The binder covered a surface of an IrrE N-terminal-like domain-containing protein made up of a long loop, a short strand and the faces of neighbouring helices, where acidic and polar side chains lay among aromatic ones. The binder was an antibody Fv. All structures and binding outcomes described here were computed, not measured.

Target sequence: MTVNICGIPHKVIECEDNFNIDTHFGMIDYAKCEIKINKDLTEQGKKETICHEMVHGILVHLGYEEYSQNEQFVQALGNAIYQGFEIKEN

Starting design: VH: EVQLVESGGGLVQPGGSLRLSCAASGFTLSDYRIHWVRQAPGKGLEWVAYIKPSKGETDYADSVKGRFTISADTSKNTAYLQMNSLRAEDTAVYYCARYTLTYEDGRRVLSAYWGQGTLVTVSS VL: DIQMTQSPSSLSASVGDRVTITCRASQDIYYMLAWYQQKPGKAPKLLIYSANILQSGVPSRFSGSGSGTDFTLTISSLQPEDFATYYCQQLFTPSLTFGQGTKVEIK

Modelled complex:
């Protein structure tokens, strides 16, 4: 699965726990253009997590890194997008 | 209800051994990382070790590597901390803890569950 | 392991004061930081996770900020029940290291 963030394709990679799964669901890797997500999430949790990481990616690529570093804001915006939009896949 | 109960603390001489237990209820212990965290009297919190039993993963703080061994018995839903070659600086209250991130009402919620602690005193 | 350094190690304050505690990580941990409150004889209580998300039931006078390596816990108007020791904890790796703590005492 691939999603575009500001015109740049990012691979969505379902991982077994390469990061602390107990405390976060996913992570964007800007250098590799990858979104890693926990493979054990429900399908709804995976979709919300992809939206969450896409918000991080969008903000960084647009030059709003300060907002991308505000997890309360990213969580709220990512969830609103998840509830109101569908992820465009490539 | 998620609960963690530590036991097995006590007085032990330097160089001695002790095994702590962390009995879990309300969840399947093997599915989560179970942590041991200690606190020496009047001092701060120190992470000690974790185990994720379903993956066979363990790791240890440098201060205890080679002396402590974390394990789990899934049939008893219990984690263990085997402490060998004990030193005075290992004197502490030992807690076990579990973390989980869940999705509730459109929000991510982190839950941190801690036991009540068990005291280990290493003294002549 | 990731080292977490808190400042100050202790402080004295009066009810109503604004209190600020800082925490520095030895490497980038993004936003993956928690703050705890601990009172004598009790297990630590989680206040804030992911740097600035307030745990349910925690009063709004507590807030967190920061990302990367530098983080701050703020108590906007200190209350009598807030005299305690506060710890940061990195959540980036499973080796969940803590800061050394900051004791907040009544002046």
């Amino acid at each position: 699965m691939t999603v575009n963030i500001c015109g740049i394709p990012h691979k969505v990679i379902e991982c077994e726990d390469n990061f602390n799964i107990d405390t976060h669901f996913g992570m964007i890797d800007y250098a590799k253009c990858e979104i890693k997500i926990n493979k054990d999430l429900t399908e709804q949790g995976k979709k919300e997590t992809i939206c969450h990481e896409m918000v991080h990616g969008i903000l960084v690529h647009l030059g709003y890194e300060e907002y991308s570093q505000n997890e309360q804001f990213v969580q709220a915006l990512g969830n609103a997008i998840y509830q109101g939009f569908e992820i465009k896949e490539n | 209800e998620v609960q963690l109960v530590e036991s097995g603390g006590g007085l032990v001489q330097p160089g001695g051994s002790l095994r702590l237990s962390c009995a879990a209820s309300g969840f399947t212990l093997s599915d989560y990382r179970i942590h041991w965290v200690r606190q020496a009297p009047g001092k701060g919190l120190e992470w000690v070790a974790y185990i994720k039993p379903s993956k066979g993963e363990t790791d240890y703080a440098d201060s205890v590597k080679g002396r402590f061994t974390i394990s789990a018995d899934t049939s008893k839903n219990t984690a263990y901390l085997q402490m060998n070659s004990l030193r005075a600086e290992d004197t502490a209250v030992y807690y076990c803890a579990r973390y989980t991130l869940t999705y509730e009402d459109g929000r991510r919620v982190l839950s941190a569950y801690w036991g009540q602690g068990t005291l280990v005193t290493v003294s002549s | 392991d990731i080292q977490m350094t808190q400042s100050p190690s202790s402080l004295s304050a009066s009810v109503g004061d604004r209190v600020t505690i800082t925490c520095r990580a030895s490497q980038d941990i993004y936003y993956m930081l928690a703050w705890y409150q601990q009172k004598p004889g009790k297990a630590p209580k989680l206040l804030i996770y992911s740097a600035n998300i307030l745990q349910s039931g925690v009063p709004s006078r507590f807030s967190g900020s920061g990302s990367g390596t530098d983080f701050t816990l703020t108590i906007s108007s200190l209350q009598p029940e807030d005299f305690a020791t506060y710890y940061c904890q990195q959540l980036f790796t499973p080796s969940l290291t803590f800061g050394q703590g900051t004791k907040v005492e009544i002046k």

Binder residues carry the prefix H: for the heavy chain or L: for the light chain, and target residues have none. Numbering is sequential along each chain and follows no antibody scheme.

In the starting model, the heavy chain reached the target loop from E16 to F25, and its CDR-H3 extended to the helical residues E48, H52 and Q75. The light chain touched the same loop and the stretch from Q69 to Q72.

In simulations of the complex, the L:F92V variant was predicted to bind less favorably than the starting design. The phenylalanine in CDR-L3 had rested against M27 in the target strand, whereas valine only grazed N20, and H:Y99 also lost its contact with T23. The short, branched side chain probably could not cover the same nonpolar surface.

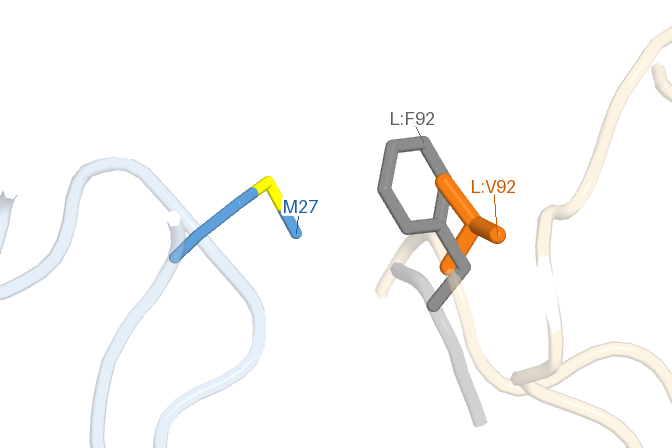
L:F92V beside target M27, with the old side chain in gray, the new one in orange and the target's residues in blue. These views use one predicted model apiece and draw its polar contacts as dashes; the text follows the consensus of the predictions, so the two can differ.

For the H:L101F variant, predicted binding was far worse. This CDR-H3 leucine had lain against T23, H24 and F25 while its backbone hydrogen-bonded to that of D22. With phenylalanine, the complex could not be modelled reliably. A rigid ring may have suited this closely fitted site poorly.

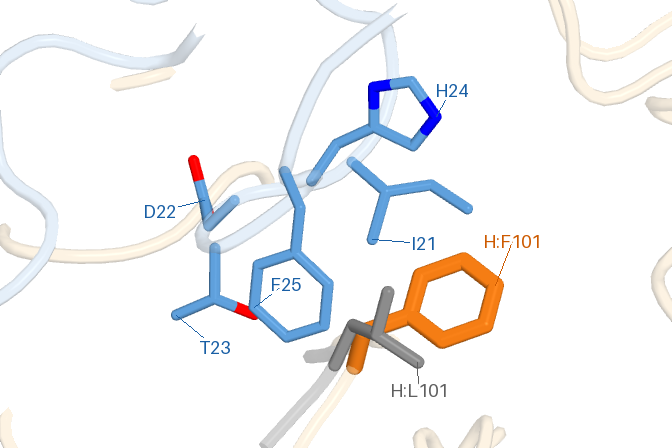
H:L101F with target residues I21 through F25.

With H:K52L, H:K55E, L:Y31M and L:L91F together, the predicted complex weakened greatly, and no dependable binding arrangement emerged. In CDR-H2, H:K52 had only brushed I21, but H:K55 had formed a salt bridge with E16. L:Y31 in CDR-L1 had leaned on H56 and E71, and L:L91 in CDR-L3 had held T23. Putting a negative charge opposite E16 was a plausible cost, although the four effects could not be separated.

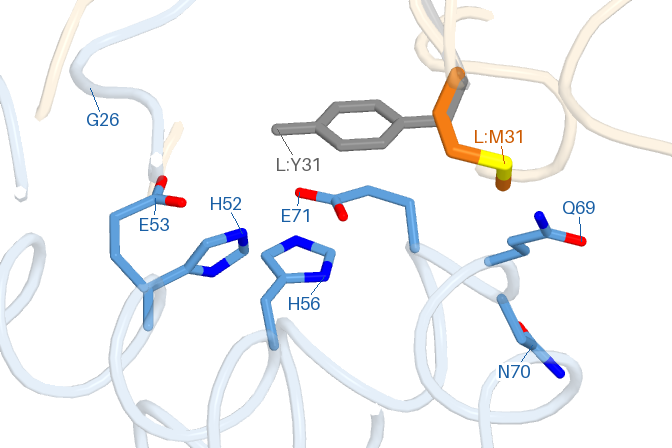
L:Y31M laid onto the earlier design's pose, near target H52, H56 and E71.

Taken on its own, H:Y103F appeared neutral for predicted binding. The CDR-H3 tyrosine had touched E48 and hydrogen-bonded to N79. Phenylalanine gave up that bond but lay against F25, Q44, G45, E48 and Y82, so broader packing may have made up for the missing hydroxyl. The starting design remained the best so far.

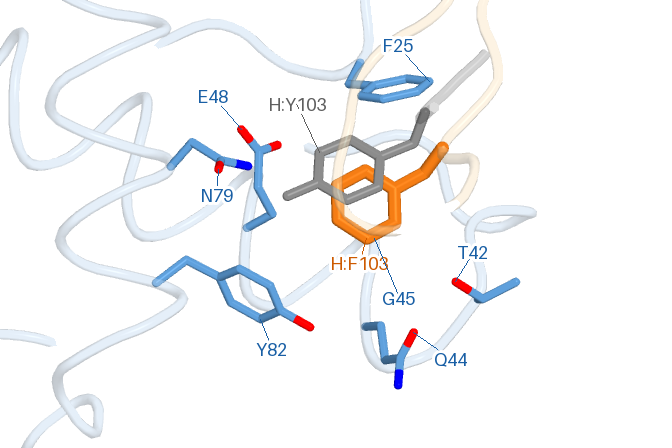
H:Y103F among target F25, Q44, G45, E48, N79 and Y82.

The variant combining L:Y31N, L:N52S, L:L91E and L:L96T was predicted to bind far more favorably than the best design so far. L:N31 replaced the tyrosine's packing on H56 and E71 with a hydrogen bond to E71. In CDR-L2, the asparagine's bonds to N70 and the Q72 backbone gave way to bonds from L:S52 to the backbone of Q69 and E71. L:E91 kept its hold on T23 and added contact with H24, while L:T96, like the leucine before it, scarcely reached N20.

Elsewhere, H:R108 gained a hydrogen bond to H52, and H:E57 no longer sat near the like-charged D17. On the other hand, H:K55 came close to K39, H:Y99 lost T23 and L:I53 lost Q72. Small polar side chains may have matched the surface around E71 better, but no single substitution could be credited. All four were carried forward.

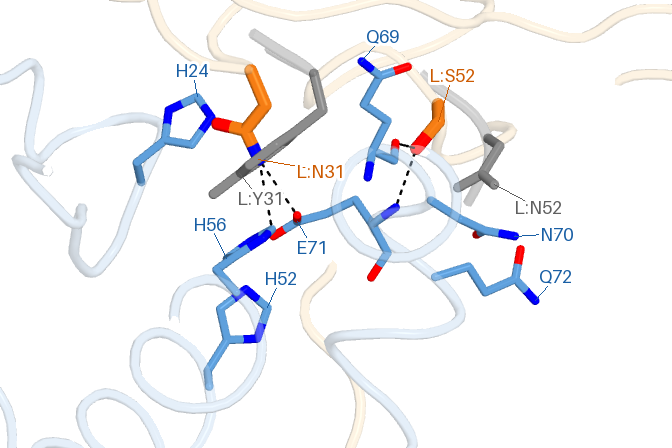
L:Y31N and L:N52S with target H56 and Q69 through Q72.

For the L:S50G variant, the modelled interface bound worse. This CDR-L2 serine had hydrogen-bonded to H24 and pressed against E71, and glycine made only glancing contact with either. H:R108 also lost a backbone hydrogen bond to Q75, though L:F92 regained M27. Removing the side chain probably left a gap between the target's loop and helix.

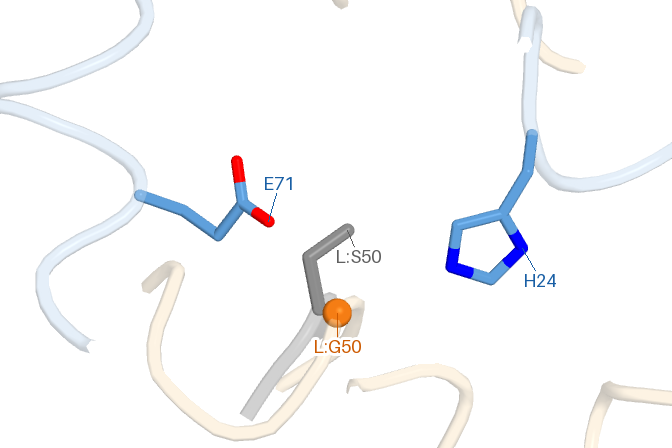
L:S50G with target H24 and E71.

Owing to H:R33L, the complex was predicted to weaken sharply. The CDR-H1 arginine had both packed against D22 and formed a salt bridge with it. Leucine offered nothing to pair with a carboxylate, which may explain why no reliable model of the complex was obtained.

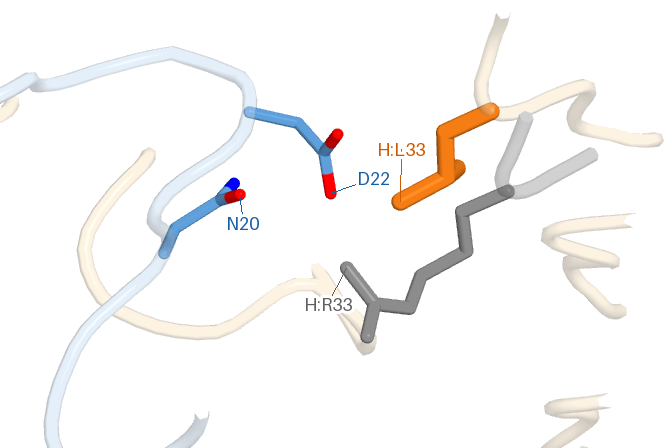
H:R33L near target N20 and D22.

By itself, H:R33Y appeared to disfavor predicted binding strongly. Tyrosine still lay against D22 and made a hydrogen bond involving the backbone, but the arginine's salt bridge was gone. H:K52 paired with D22 instead, and H:Y99 and L:F92 picked up T23 and M27, without making good the loss. Together, the two substitutions suggested that D22 needed a positive partner at this particular position.

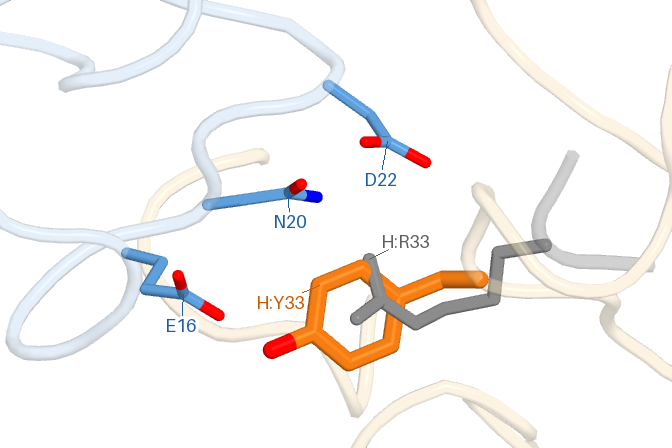
H:R33Y with target E16, N20 and D22.

In simulations, the variant carrying H:K55R, H:T102P, H:R108K and L:I53G was predicted to bind far less favorably than the best design so far, and its placement on the target was uncertain. H:K55 had paired with E16, H:T102 had just grazed F25, and L:I53 had covered E71. H:R108 in CDR-H3 had done much more, lying against F25, H52 and Q75, forming a salt bridge with E48 and hydrogen-bonding to T49, H52 and Q75. Lysine keeps the charge but lacks arginine's flat group of hydrogen-bond donors. That could have mattered, as could proline's constraint on CDR-H3 or the loss of the side chain at L:53.

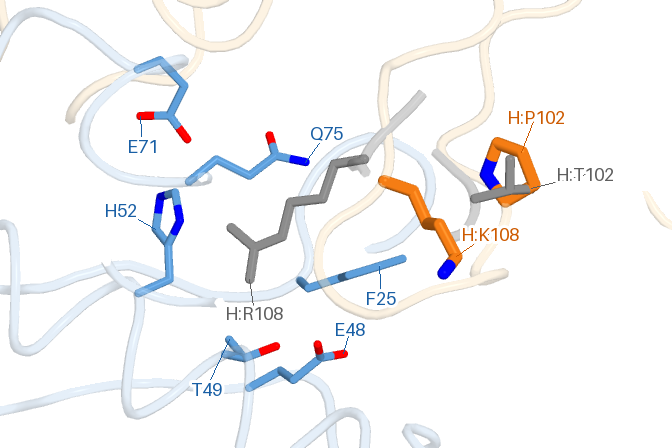
H:R108K and H:T102P with target F25, E48, T49, H52 and Q75.

For the L:I53L variant, the interface was predicted to bind better. Isoleucine in CDR-L2 had touched only E71, whereas leucine reached Q72 as well. Branching one carbon farther from the backbone probably let it lie along the nonpolar stems of both side chains. This variant became the best design so far.

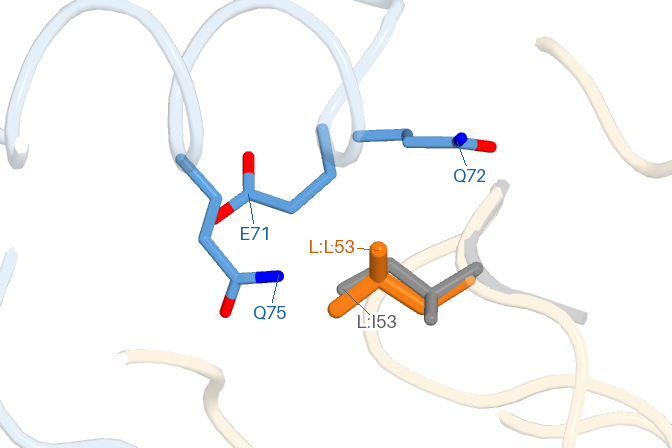
L:I53L with target E71, Q72 and Q75.

As a result of L:L53D, the modelled complex weakened greatly. Aspartate stayed against E71 but lost Q72. Isoleucine had also lacked that contact, so the size of the drop more likely reflected a negative charge placed beside a glutamate, along with the loss of nonpolar surface.

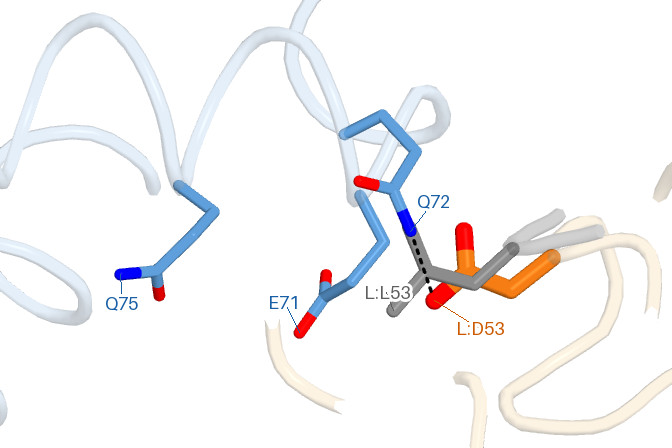
L:L53D with target E71, Q72 and Q75.

Taken alone, H:Y103W appeared to favor binding in the predictions. In the best design so far, the tyrosine lay against F25 and E48, and tryptophan had the same partners. The contacts therefore did not explain the gain, although a larger ring may have covered those residues more fully. The substitution was kept.

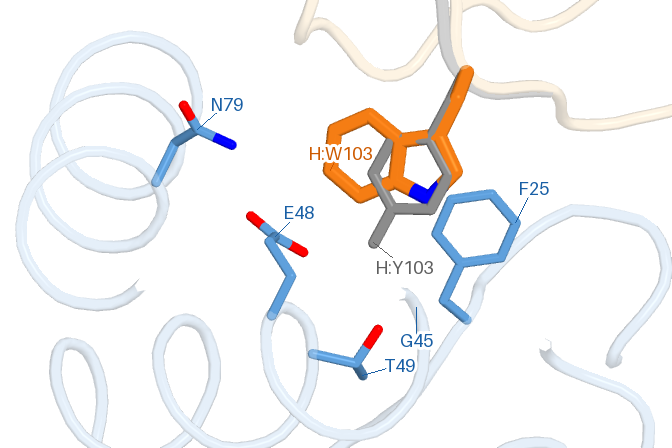
H:Y103W among target F25, G45, E48, T49 and N79.

The H:L101M variant was computed to bind about as favorably as the best design so far. Methionine preserved the backbone bond to D22 and the packing on T23, H24 and F25, and L:E91 gained a hydrogen bond to H24. A flexible chain of similar size seemed able to fill the leucine's place, but with no clear advantage, leucine stayed.

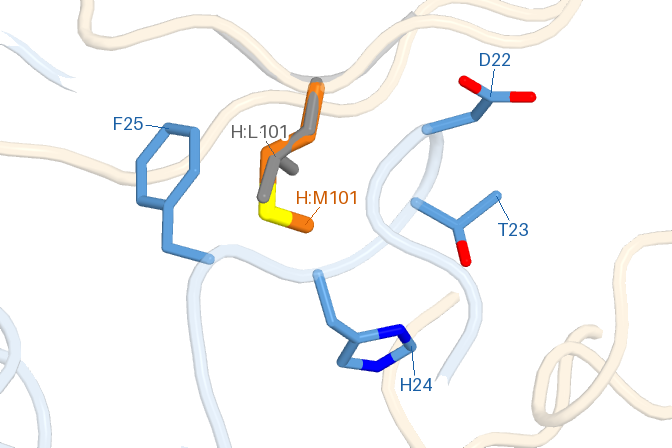
H:L101M with target D22, T23, H24 and F25.

For the variant with H:Y32H, H:R108P, L:L53I and L:E91Q, computed binding was far worse. Neither residue at H:32 in CDR-H1 made lasting contact with the target. H:P108 still touched F25 and Q75 but lost the E48 salt bridge, the packing on H52 and the hydrogen bonds to H52 and Q75. L:I53 gave up Q72, and L:Q91 kept a backbone bond to N20 but lost the one to T23. The arginine's network was the most conspicuous loss, though this variant also reversed the favorable change at L:53 and isolated neither effect.

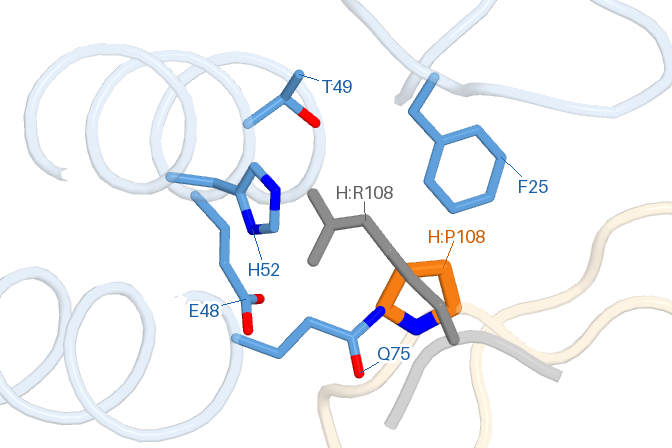
H:R108P with target F25, E48, T49, H52 and Q75.

With L:S50T, the predicted complex stayed about as stable as before. Threonine traded the serine's hydrogen bond to H24 for packing against E71, while L:E91 gained a bond to H24 and lost its backbone bond to N20. Set beside the glycine result, this suggested that having a small side chain here mattered more than that one hydrogen bond. Serine was retained.

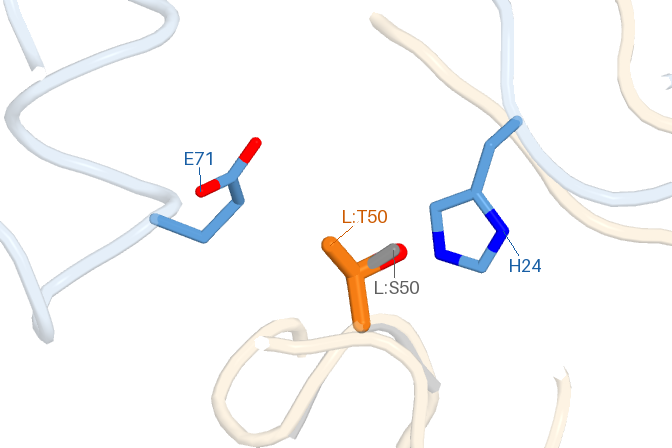
L:S50T with target H24 and E71.

Introduced alone into the best design so far, H:L101F appeared strongly unfavorable for predicted binding, as it had in the starting design. This time the complex could be modelled, and phenylalanine kept the leucine's contacts with D22 through F25. However, L:F92 lost contact with F19, and H:E57 moved near the like-charged D17. The ring's own contacts did not explain the drop, but its bulk may have shifted the binder against the loop.

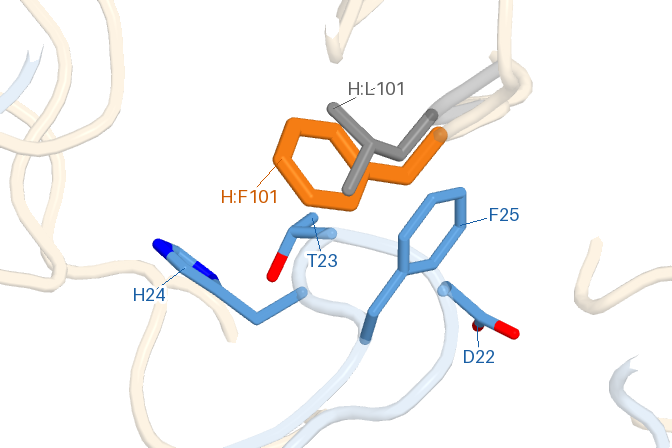
H:L101F with target D22, T23, H24 and F25.

The best design overall carried H:Y103W, L:Y31N, L:N52S, L:I53L, L:L91E and L:L96T. It was predicted to bind far better than the starting design, and its interface was modelled with confidence.

Final design: VH: EVQLVESGGGLVQPGGSLRLSCAASGFTLSDYRIHWVRQAPGKGLEWVAYIKPSKGETDYADSVKGRFTISADTSKNTAYLQMNSLRAEDTAVYYCARYTLTWEDGRRVLSAYWGQGTLVTVSS VL: DIQMTQSPSSLSASVGDRVTITCRASQDIYNMLAWYQQKPGKAPKLLIYSASLLQSGVPSRFSGSGSGTDFTLTISSLQPEDFATYYCQQEFTPSTTFGQGTKVEIK

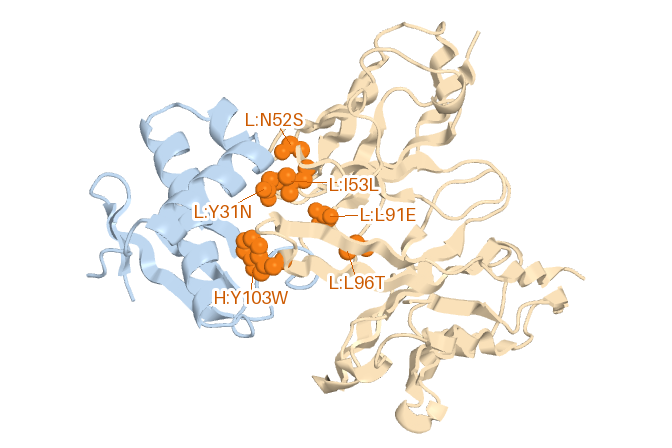
The whole final complex, with the target in pale blue, the binder in pale orange and the side chains that differ from the start as orange spheres.

For this target, the predictions favor a binder that grips the loop from D22 to F25 and matches the nearby acidic residues. D22 is best met by arginine at H:33, and T23 through F25 by leucine or methionine at H:101. F25 and E48 suit an aromatic ring at H:103, with tryptophan the best of those tried. Arginine at H:108, linking E48, H52 and Q75, and lysine at H:55, opposite E16, look worth keeping, although they were only replaced alongside other substitutions.

On the light chain, the predictions favor leucine at L:53 across E71 and Q72, serine or threonine at L:50, and phenylalanine at L:92 near F19 and M27. The polar set of L:N31, L:S52, L:E91 and L:T96 is supported as a group. The predictions disfavor an uncharged residue at H:33, phenylalanine at H:101, a negative charge at L:53 beside E71, and shrinking L:50 to glycine or L:92 to valine.